Designing a minibinder for a SnoaL-like protein

The target is a SnoaL-like domain-containing protein from Cyanophyceae.

Target sequence: MDPSPLFVTPETKQETILDIAKRLIAAVEANNIEEYITYFAPDGAYKIANNPPIIGPQAIKDFALPIMGMFSKVSHDVHNMWQVDDNTVTVELDVTYFRKDGKVFKFPCLNIIRFQGNKVQEYQAFLDANPAFS

Starting binder: MSYFEELFKGFDSEAFEELKKAAQDIMEKNDGKVSSEDVSKFFDLAEEEAKNNPKIAKALQALISFFA

Folding the sequences together gives this model.
Amino acid sequence: MDPSPLFVTPETKQETILDIAKRLIAAVEANNIEEYITYFAPDGAYKIANNPPIIGPQAIKDFALPIMGMFSKVSHDVHNMWQVDDNTVTVELDVTYFRKDGKVFKFPCLNIIRFQGNKVQEYQAFLDANPAFS
Amino acid sequence: MSYFEELFKGFDSEAFEELKKAAQDIMEKNDGKVSSEDVSKFFDLAEEEAKNNPKIAKALQALISFFA
Repeated sequence: MDPSPLFVTPETKQETILDIAKRLIAAVEANNIEEYITYFAPDGAYKIANNPPIIGPQAIKDFALPIMGMFSKVSHDVHNMWQVDDNTVTVELDVTYFRKDGKVFKFPCLNIIRFQGNKVQEYQAFLDANPAFS
Repeated sequence: MSYFEELFKGFDSEAFEELKKAAQDIMEKNDGKVSSEDVSKFFDLAEEEAKNNPKIAKALQALISFFA
């Protein structure tokens, strides 16, 4: 009897790129940088709008560590998550940043996550954080 | 660290140097040792610099928008 998808074990589970996108967000919210970077390809990039990309798991971690020191929480309210082709997930969400000094900022955001196999090749975030600091 | 240096490459005003020192103070501390005052100081300096410097404003967008 072939088990249904609802009862798979880790060895038999086929993860979709939608599942991986959900795990990326969950890892951020769990403050688990070690898990978060495992989802990126060796040359995988994190890119914020038109800024230079941060390339590779180690560079991503190095950039993330001081930022984690500035915020007590980063929260994601996901409105939609669409798989738009075999390798691309788009996520529409509101992201909320809780600064350790008590200030809180919320922005609408669109993420485009491009996969190569089961690894992120490019995670690009589009949001406008300037109103929070102007 | 090297991404941060690349992001601010070519910028050398006195106000920017004060911002760099505030950022370095945070980076040299563990997460648990970063105080509310450290965070406030960094963002106060950064917000003031961003008012008149689009490069600073863009760099702050990258820094504070990480984990979106």

All structures and outcomes here are computed predictions about the binding interface, not measurements.

Problem. What happens when the starting binder takes Phe43→Val + Ile64→Tyr, in its third and fourth helices?

Solution. Predicted binding is reduced. Val43 still meets target Arg99 but no longer reaches Met70. Tyr64 keeps target Phe133 and adds Ala132, while losing Phe71 and Ala129. Both mutations give up hydrophobic contact, which may explain the loss, and neither is kept.

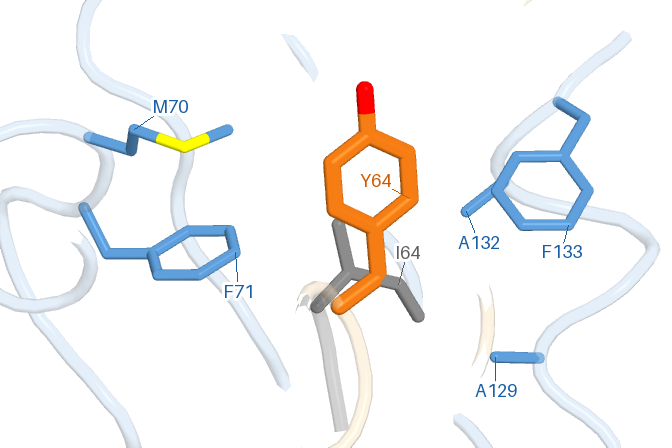
Ile64→Tyr near target Phe71, Ala132 and Phe133, with the old side chain gray, the new one orange and target residues blue. These views use one predicted model apiece and draw its polar contacts as dashes; the discussion ignores those that don't recur across predictions.

Problem. How does the starting binder fare with Ala62→Ile + Ile64→Met, both in the fourth helix?

Solution. Predicted binding is improved. Ile62 keeps target Asn51 and extends to Phe63. Met64 lies among target Phe71, Tyr97 and Phe105, and its backbone hydrogen-bonds to Tyr97. Flexible methionine plausibly suits these aromatic neighbors, though the credit belongs to the pair. This becomes the best design so far.

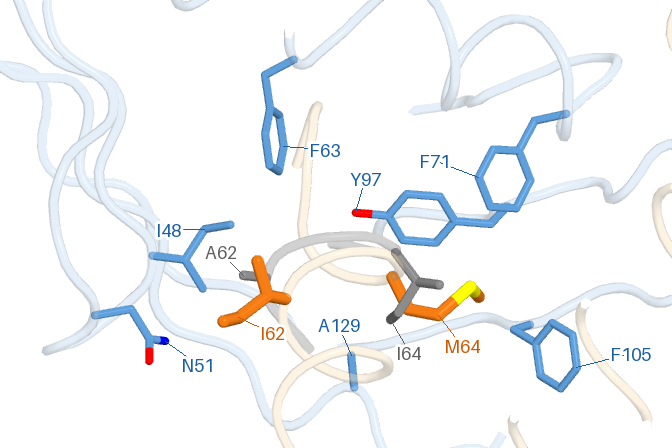
Ile64→Met + Ala62→Ile with target Asn51, Phe63, Phe71, Tyr97 and Phe105.

Problem. What follows from Ser36→Asp + Gln61→Ser, in the third and fourth helices?

Solution. Computed binding goes down, so the mutant is dropped. Ser36 touched target Asp101, whereas Asp36 only grazes Lys100, and binder Ser40 loses its hydrogen bond to Asp101. Repulsion between the aspartates is a possible cause. Position 61 only skims target Ala129 and Asn130, before and after.

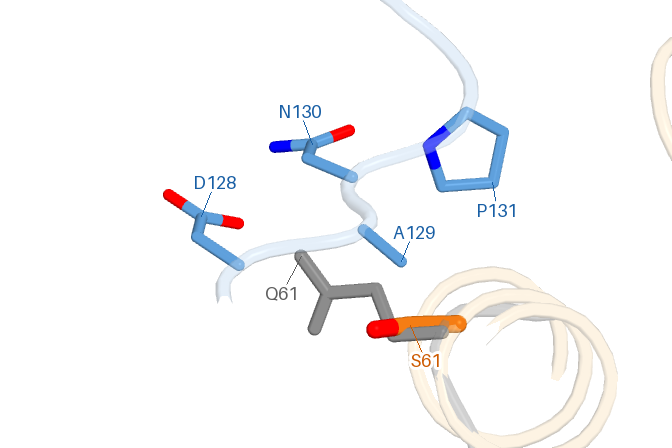
Gln61→Ser beside target Asp128, Ala129 and Asn130.

Problem. What about Tyr3→Glu + Asp31→Pro, in the first helix and the loop after the second?

Solution. The pair is predicted to boost binding. Pro31 keeps the backbone hydrogen bond to target Lys100 and adds contact with Leu65 and Met68, which probably suit its nonpolar ring better than a charge. Glu3 gives up tyrosine's hydrogen bond to target Pro52, while binder Phe4 settles against target Pro66, Ile67 and Met70. Both mutations join the best design so far.

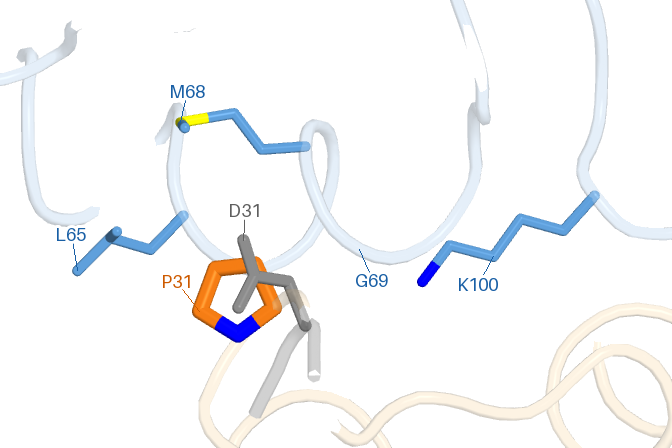
Asp31→Pro with target Leu65, Met68 and Lys100.

Problem. How does the design respond to Val34→Phe + Ile62→Thr, in that same loop and the fourth helix?

Solution. Predicted binding is much weaker, and both are discarded. Phe34 reaches target Pro66 as well as Gly69, but loses valine's backbone hydrogen bond to Lys100. Thr62 trades nonpolar contact with target Asn51 for a hydrogen bond. Binder Phe4 and Pro31 also lose contacts, suggesting that the bulky ring may displace the binder.

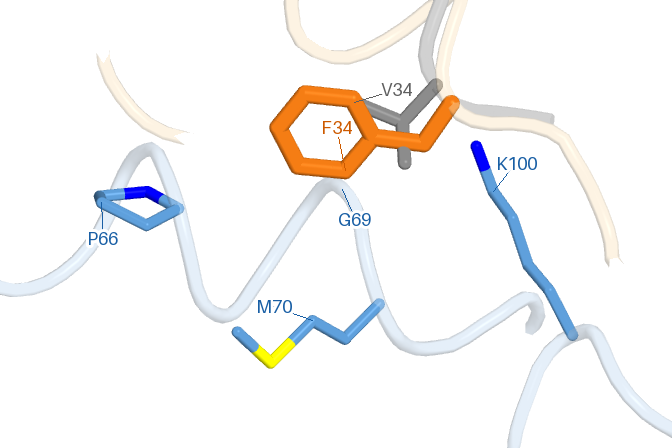
Val34→Phe near target Pro66, Gly69 and Lys100.

Problem. What is the effect of Glu5→Arg + Ser36→Pro, in the first helix and at the start of the third?

Solution. Predicted binding is essentially unchanged, and the mutant is not adopted. Position 5 has no lasting contact with the target under either charge. Pro36 replaces serine's hydrogen bond to the backbone of target Lys100 by resting against Lys100 and Asp101, which may be a roughly even exchange.

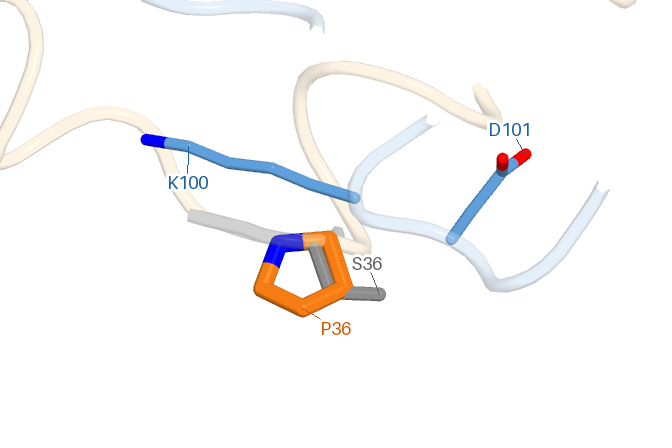
Ser36→Pro beside target Lys100 and Asp101.

Problem. Where does Pro31→Phe + Lys58→Arg, in the loop and the fourth helix, take the design?

Solution. This combination is expected to hurt binding and is set aside. Phe31 retains target Met68 and the backbone bond to Lys100, but loses Leu65. Arg58 hydrogen-bonds to target Asn51, which lysine hardly reached. That new bond does not rescue the mutant, perhaps because compact proline fits the loop better.

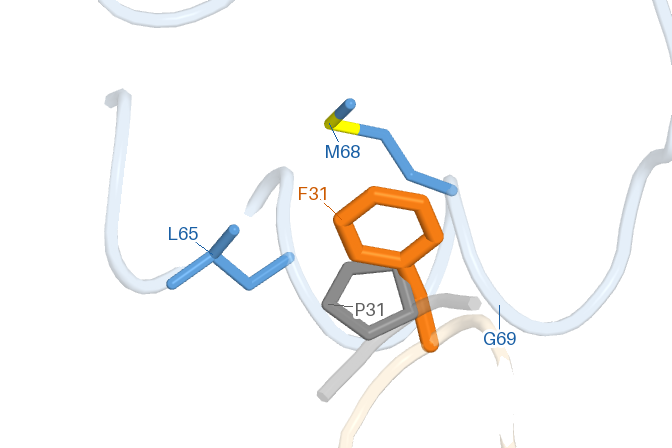
Pro31→Phe near target Leu65, Met68 and Gly69.

Problem. What comes of Gln61→Ala + Met64→Ile in the fourth helix?

Solution. Computed binding stays about level, so the design keeps Gln61 and Met64. Ala61 touches target Ala129 as glutamine did. Ile64 retains methionine's partners, target Phe71, Tyr97, Phe105 and Phe133, and adds Ala129. Either hydrophobic side chain seems acceptable here, which cautions against crediting methionine alone for the earlier gain.

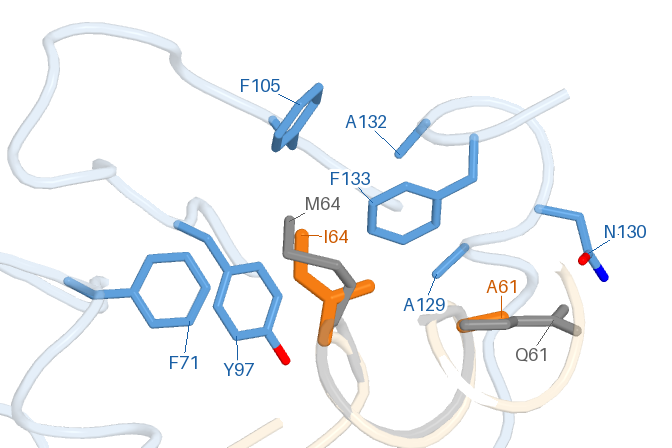
Met64→Ile + Gln61→Ala with target Phe71, Tyr97, Phe105, Ala129 and Phe133.

Problem. How does Phe42→Trp + Met64→Tyr, in the third and fourth helices, compare?

Solution. Predicted binding is weaker, and neither mutation stays. Trp42 meets target Met70, just as phenylalanine did. Tyr64 keeps methionine's aromatic neighbors, adds target Ala129 and Ala132, and hydrogen-bonds to Arg99, while binder Phe4, Ile26 and Ala68 each lose contact elsewhere. The local contacts do not explain the decline, though both mutants carrying Tyr64 have fared worse.

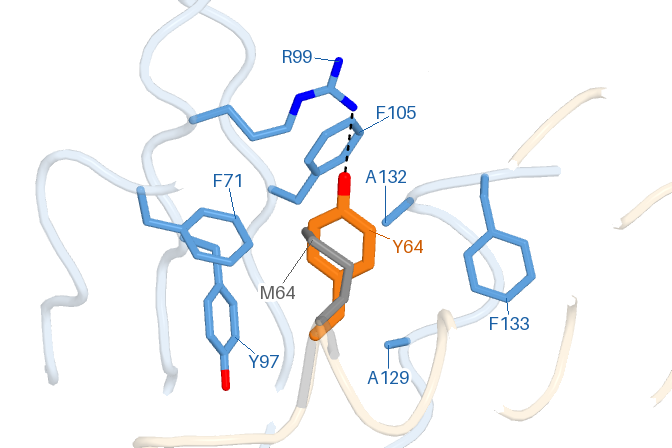
Met64→Tyr with target Phe71, Tyr97, Arg99, Phe105 and Phe133.

Problem. What does Phe66→Leu + Ala68→Tyr do in the binder's C-terminal tail?

Solution. Computed binding falls sharply, and the mutant is rejected. Leu66 keeps phenylalanine's nonpolar partners, but its backbone hydrogen-bonds to target Tyr46 instead of Tyr97. Ala68 made backbone hydrogen bonds to target Tyr46, His76 and Asn111. Tyr68 loses them all and lies against Val28 and Cys109. The ring is probably too large to let the chain end reach its polar partners.

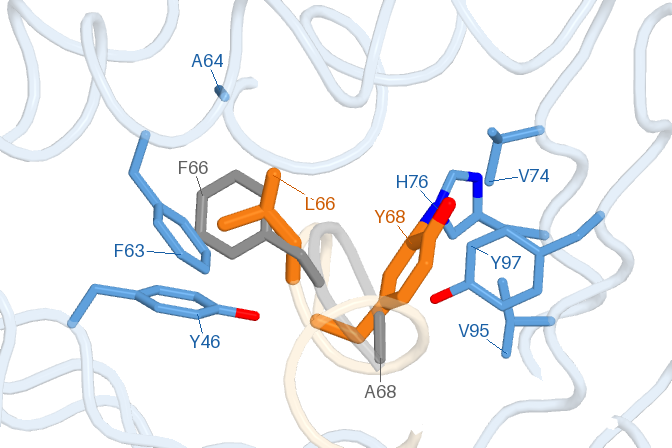
Ala68→Tyr + Phe66→Leu with target Tyr46, Phe63, His76 and Tyr97.

Problem. What if the loop and tail change together, as Val34→Ala + Ala68→Tyr?

Solution. Predicted binding is greatly reduced, so this is also dropped. Ala34 retains the backbone bond to target Lys100 but no longer reaches Gly69. Tyr68 again loses the terminal hydrogen bonds, and now only brushes target Val28 and Tyr36. Large losses with different partner mutations cast suspicion on Tyr68, although it is never tested alone.

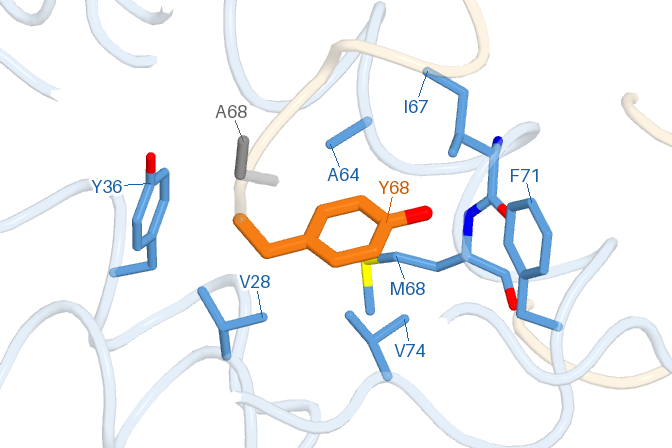
Ala68→Tyr near target Val28 and Tyr36, with the old binder laid onto the new pose.

Problem. What results from Glu47→Thr + Leu63→Asn, in the third and fourth helices?

Solution. The pair is predicted to diminish binding and is not kept. Thr47 cannot form glutamate's salt bridge with target Arg99. Leu63 rested against target Met70 and Phe71, whereas polar Asn63 only grazes Phe63 and Ile67. Binder Phe4 also loses much of its contact. The missing charge pair, the missing hydrophobic side chain or both could be responsible.

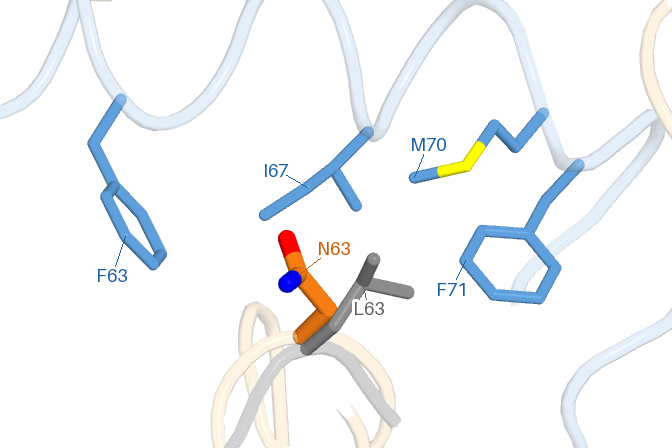
Leu63→Asn near target Phe63, Ile67, Met70 and Phe71.

Problem. How does Ser65→Trp + Phe66→Ile behave where the fourth helix meets the tail?

Solution. Computed binding goes down, and the design stays as it was. Trp65 keeps target Ile48 and Leu127 and adds Ala129, but its backbone bond moves from Tyr97 to Tyr46. Ile66 retains all of phenylalanine's partners, while binder Ala68 loses target Leu127. Tryptophan may crowd the tail, or isoleucine may fill its space less well; the contacts do not settle which.

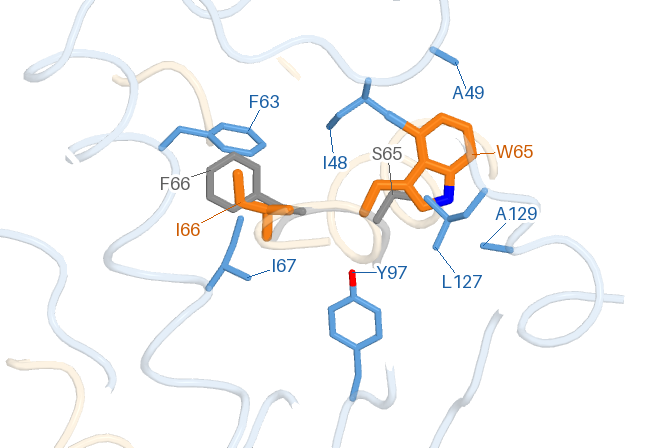
Phe66→Ile + Ser65→Trp with target Ile48, Phe63, Ile67, Tyr97 and Leu127.

Problem. What is the outcome of Val34→Met + Phe66→Val, in the loop and tail?

Solution. Predicted binding is far weaker, and both are abandoned. Met34 shifts from target Gly69 to Met70 and loses the backbone bond to Lys100. Val66 still touches target Phe63, Ala64 and Ile67 but falls short of Tyr46. Every mutant with a smaller residue at 66 has lost ground, suggesting that this space favors an aromatic ring.

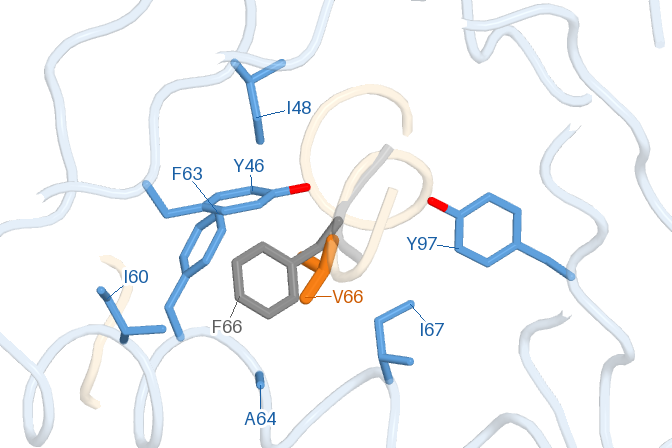
Phe66→Val with target Tyr46, Phe63, Ala64 and Ile67.

Problem. What happens with Phe4→Met + Pro31→Ala, in the first helix and the loop?

Solution. Computed binding drops steeply, so the mutant is discarded. Phe4 covered target Phe63, Pro66, Ile67 and Met70, while Pro31 met Leu65, Met68 and Lys100. Neither replacement keeps any stable contact. Binder Phe11 and Phe16 now touch the target, suggesting that the binder shifts once these nonpolar anchors are gone.

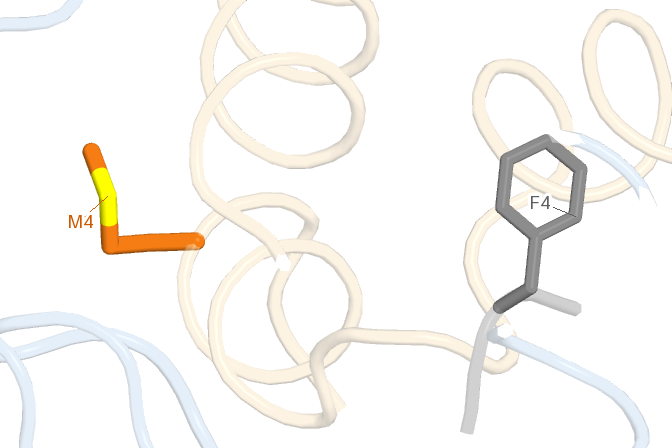
Phe4→Met, with the old binder laid onto the new pose and no target residue close enough to be drawn.

Problem. What about Ser36→Pro + Ala59→Val, in the third and fourth helices?

Solution. Predicted binding is stronger, and this becomes the best design so far. Pro36 again trades serine's hydrogen bond for contact with target Lys100 and Asp101, and binder Phe66 gains target Ile48. Position 59 has no lasting target contact in either form. Since Pro36 with Arg5 made no clear difference, Val59 may contribute indirectly, perhaps through the binder's own packing, but the contacts leave the gain unexplained.

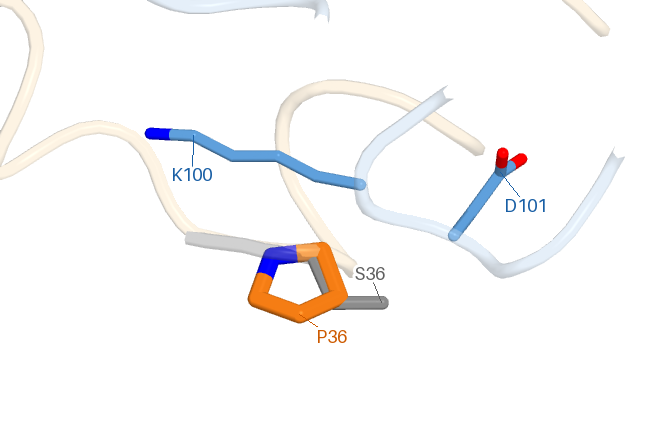
Ser36→Pro with target Lys100 and Asp101.

Problem. How does Ile26→Asp + Ala68→Val, in the second helix and the tail, fare?

Solution. The mutant is expected to hurt binding substantially and is rejected. Asp26 forms a salt bridge with target Lys100 but gives up isoleucine's contact with Pro66 and Met70. Val68 keeps backbone bonds to target Tyr46 and Asn111 and gains one to Tyr123, but loses those to His76 and Tyr97. A charge probably suits the hydrophobic patch poorly, and even valine may crowd the chain end.

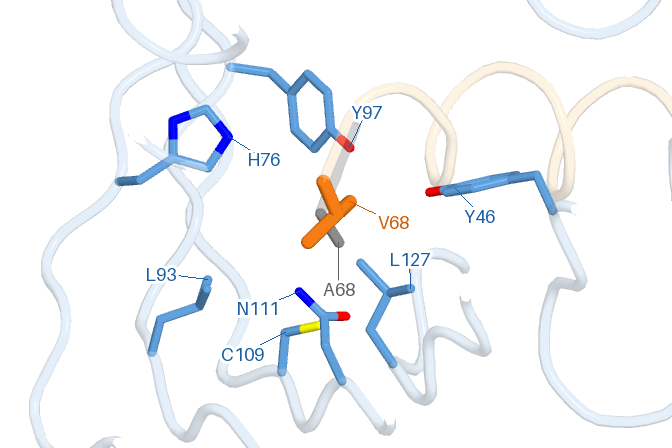
Ala68→Val with target Tyr46, His76, Tyr97 and Asn111.

Problem. What follows from Leu7→Ala + Gln61→Leu, in the first and fourth helices?

Solution. Predicted binding is reduced, and neither is retained. Ala7 loses leucine's contact with target Phe63, and binder Phe4 slips off target Pro66 and Ile67. Leu61 adds target Asn130 and Phe133 to Ala129, but this apparently does not offset a looser first helix.

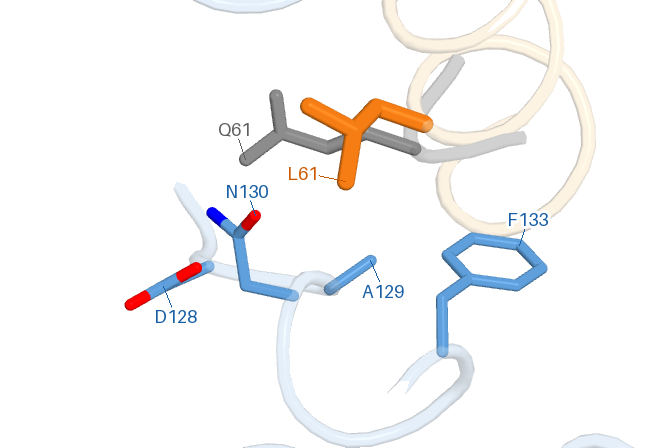
Gln61→Leu beside target Ala129, Asn130 and Phe133.

The best design overall carries Tyr3→Glu + Asp31→Pro + Ser36→Pro + Ala59→Val + Ala62→Ile + Ile64→Met. Its interface is confidently modelled, and its predicted binding is much stronger than that of the starting binder.

Final sequence: MSEFEELFKGFDSEAFEELKKAAQDIMEKNPGKVSPEDVSKFFDLAEEEAKNNPKIAKVLQILMSFFA

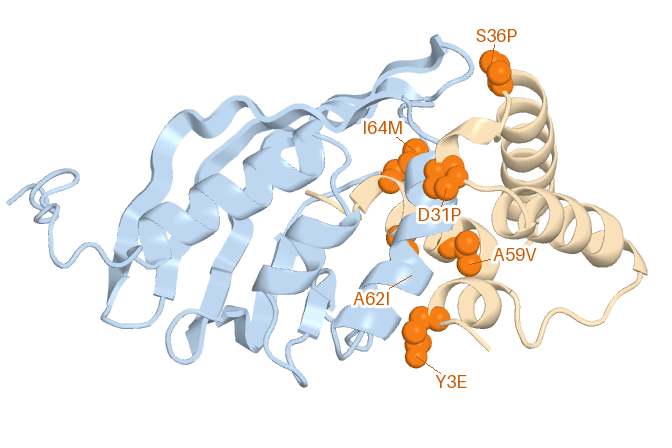
The final complex, with the target pale blue, the binder pale orange and side chains that differ from the start as orange spheres.

Because mutations came in pairs, preferences at single positions remain inferences. The predictions favor a tail with aromatic rings at 66 and 67, ending in a small Ala68 whose backbone can hydrogen-bond to target Tyr46, His76, Tyr97 and Asn111. Just before it, they favor a small Ser65 and methionine or isoleucine at 64, against target Phe71, Phe105 and Phe133.

They also favor hydrophobic cover for the target surface from Phe63 to Met70, supplied by binder Phe4, Leu7, Ile26, Pro31, Val34, Phe42, Phe43 and Leu63. At the polar edge, the favored design has Pro36 and Ser40 beside target Asp101, and Glu47 paired with target Arg99.

The predictions argue against enlarging 68, shrinking 66, replacing Val34, or putting tyrosine at 64, aspartate at 36, or polar side chains at 26 and 63. A new hydrogen bond or salt bridge does not seem to repay the loss of this hydrophobic fit.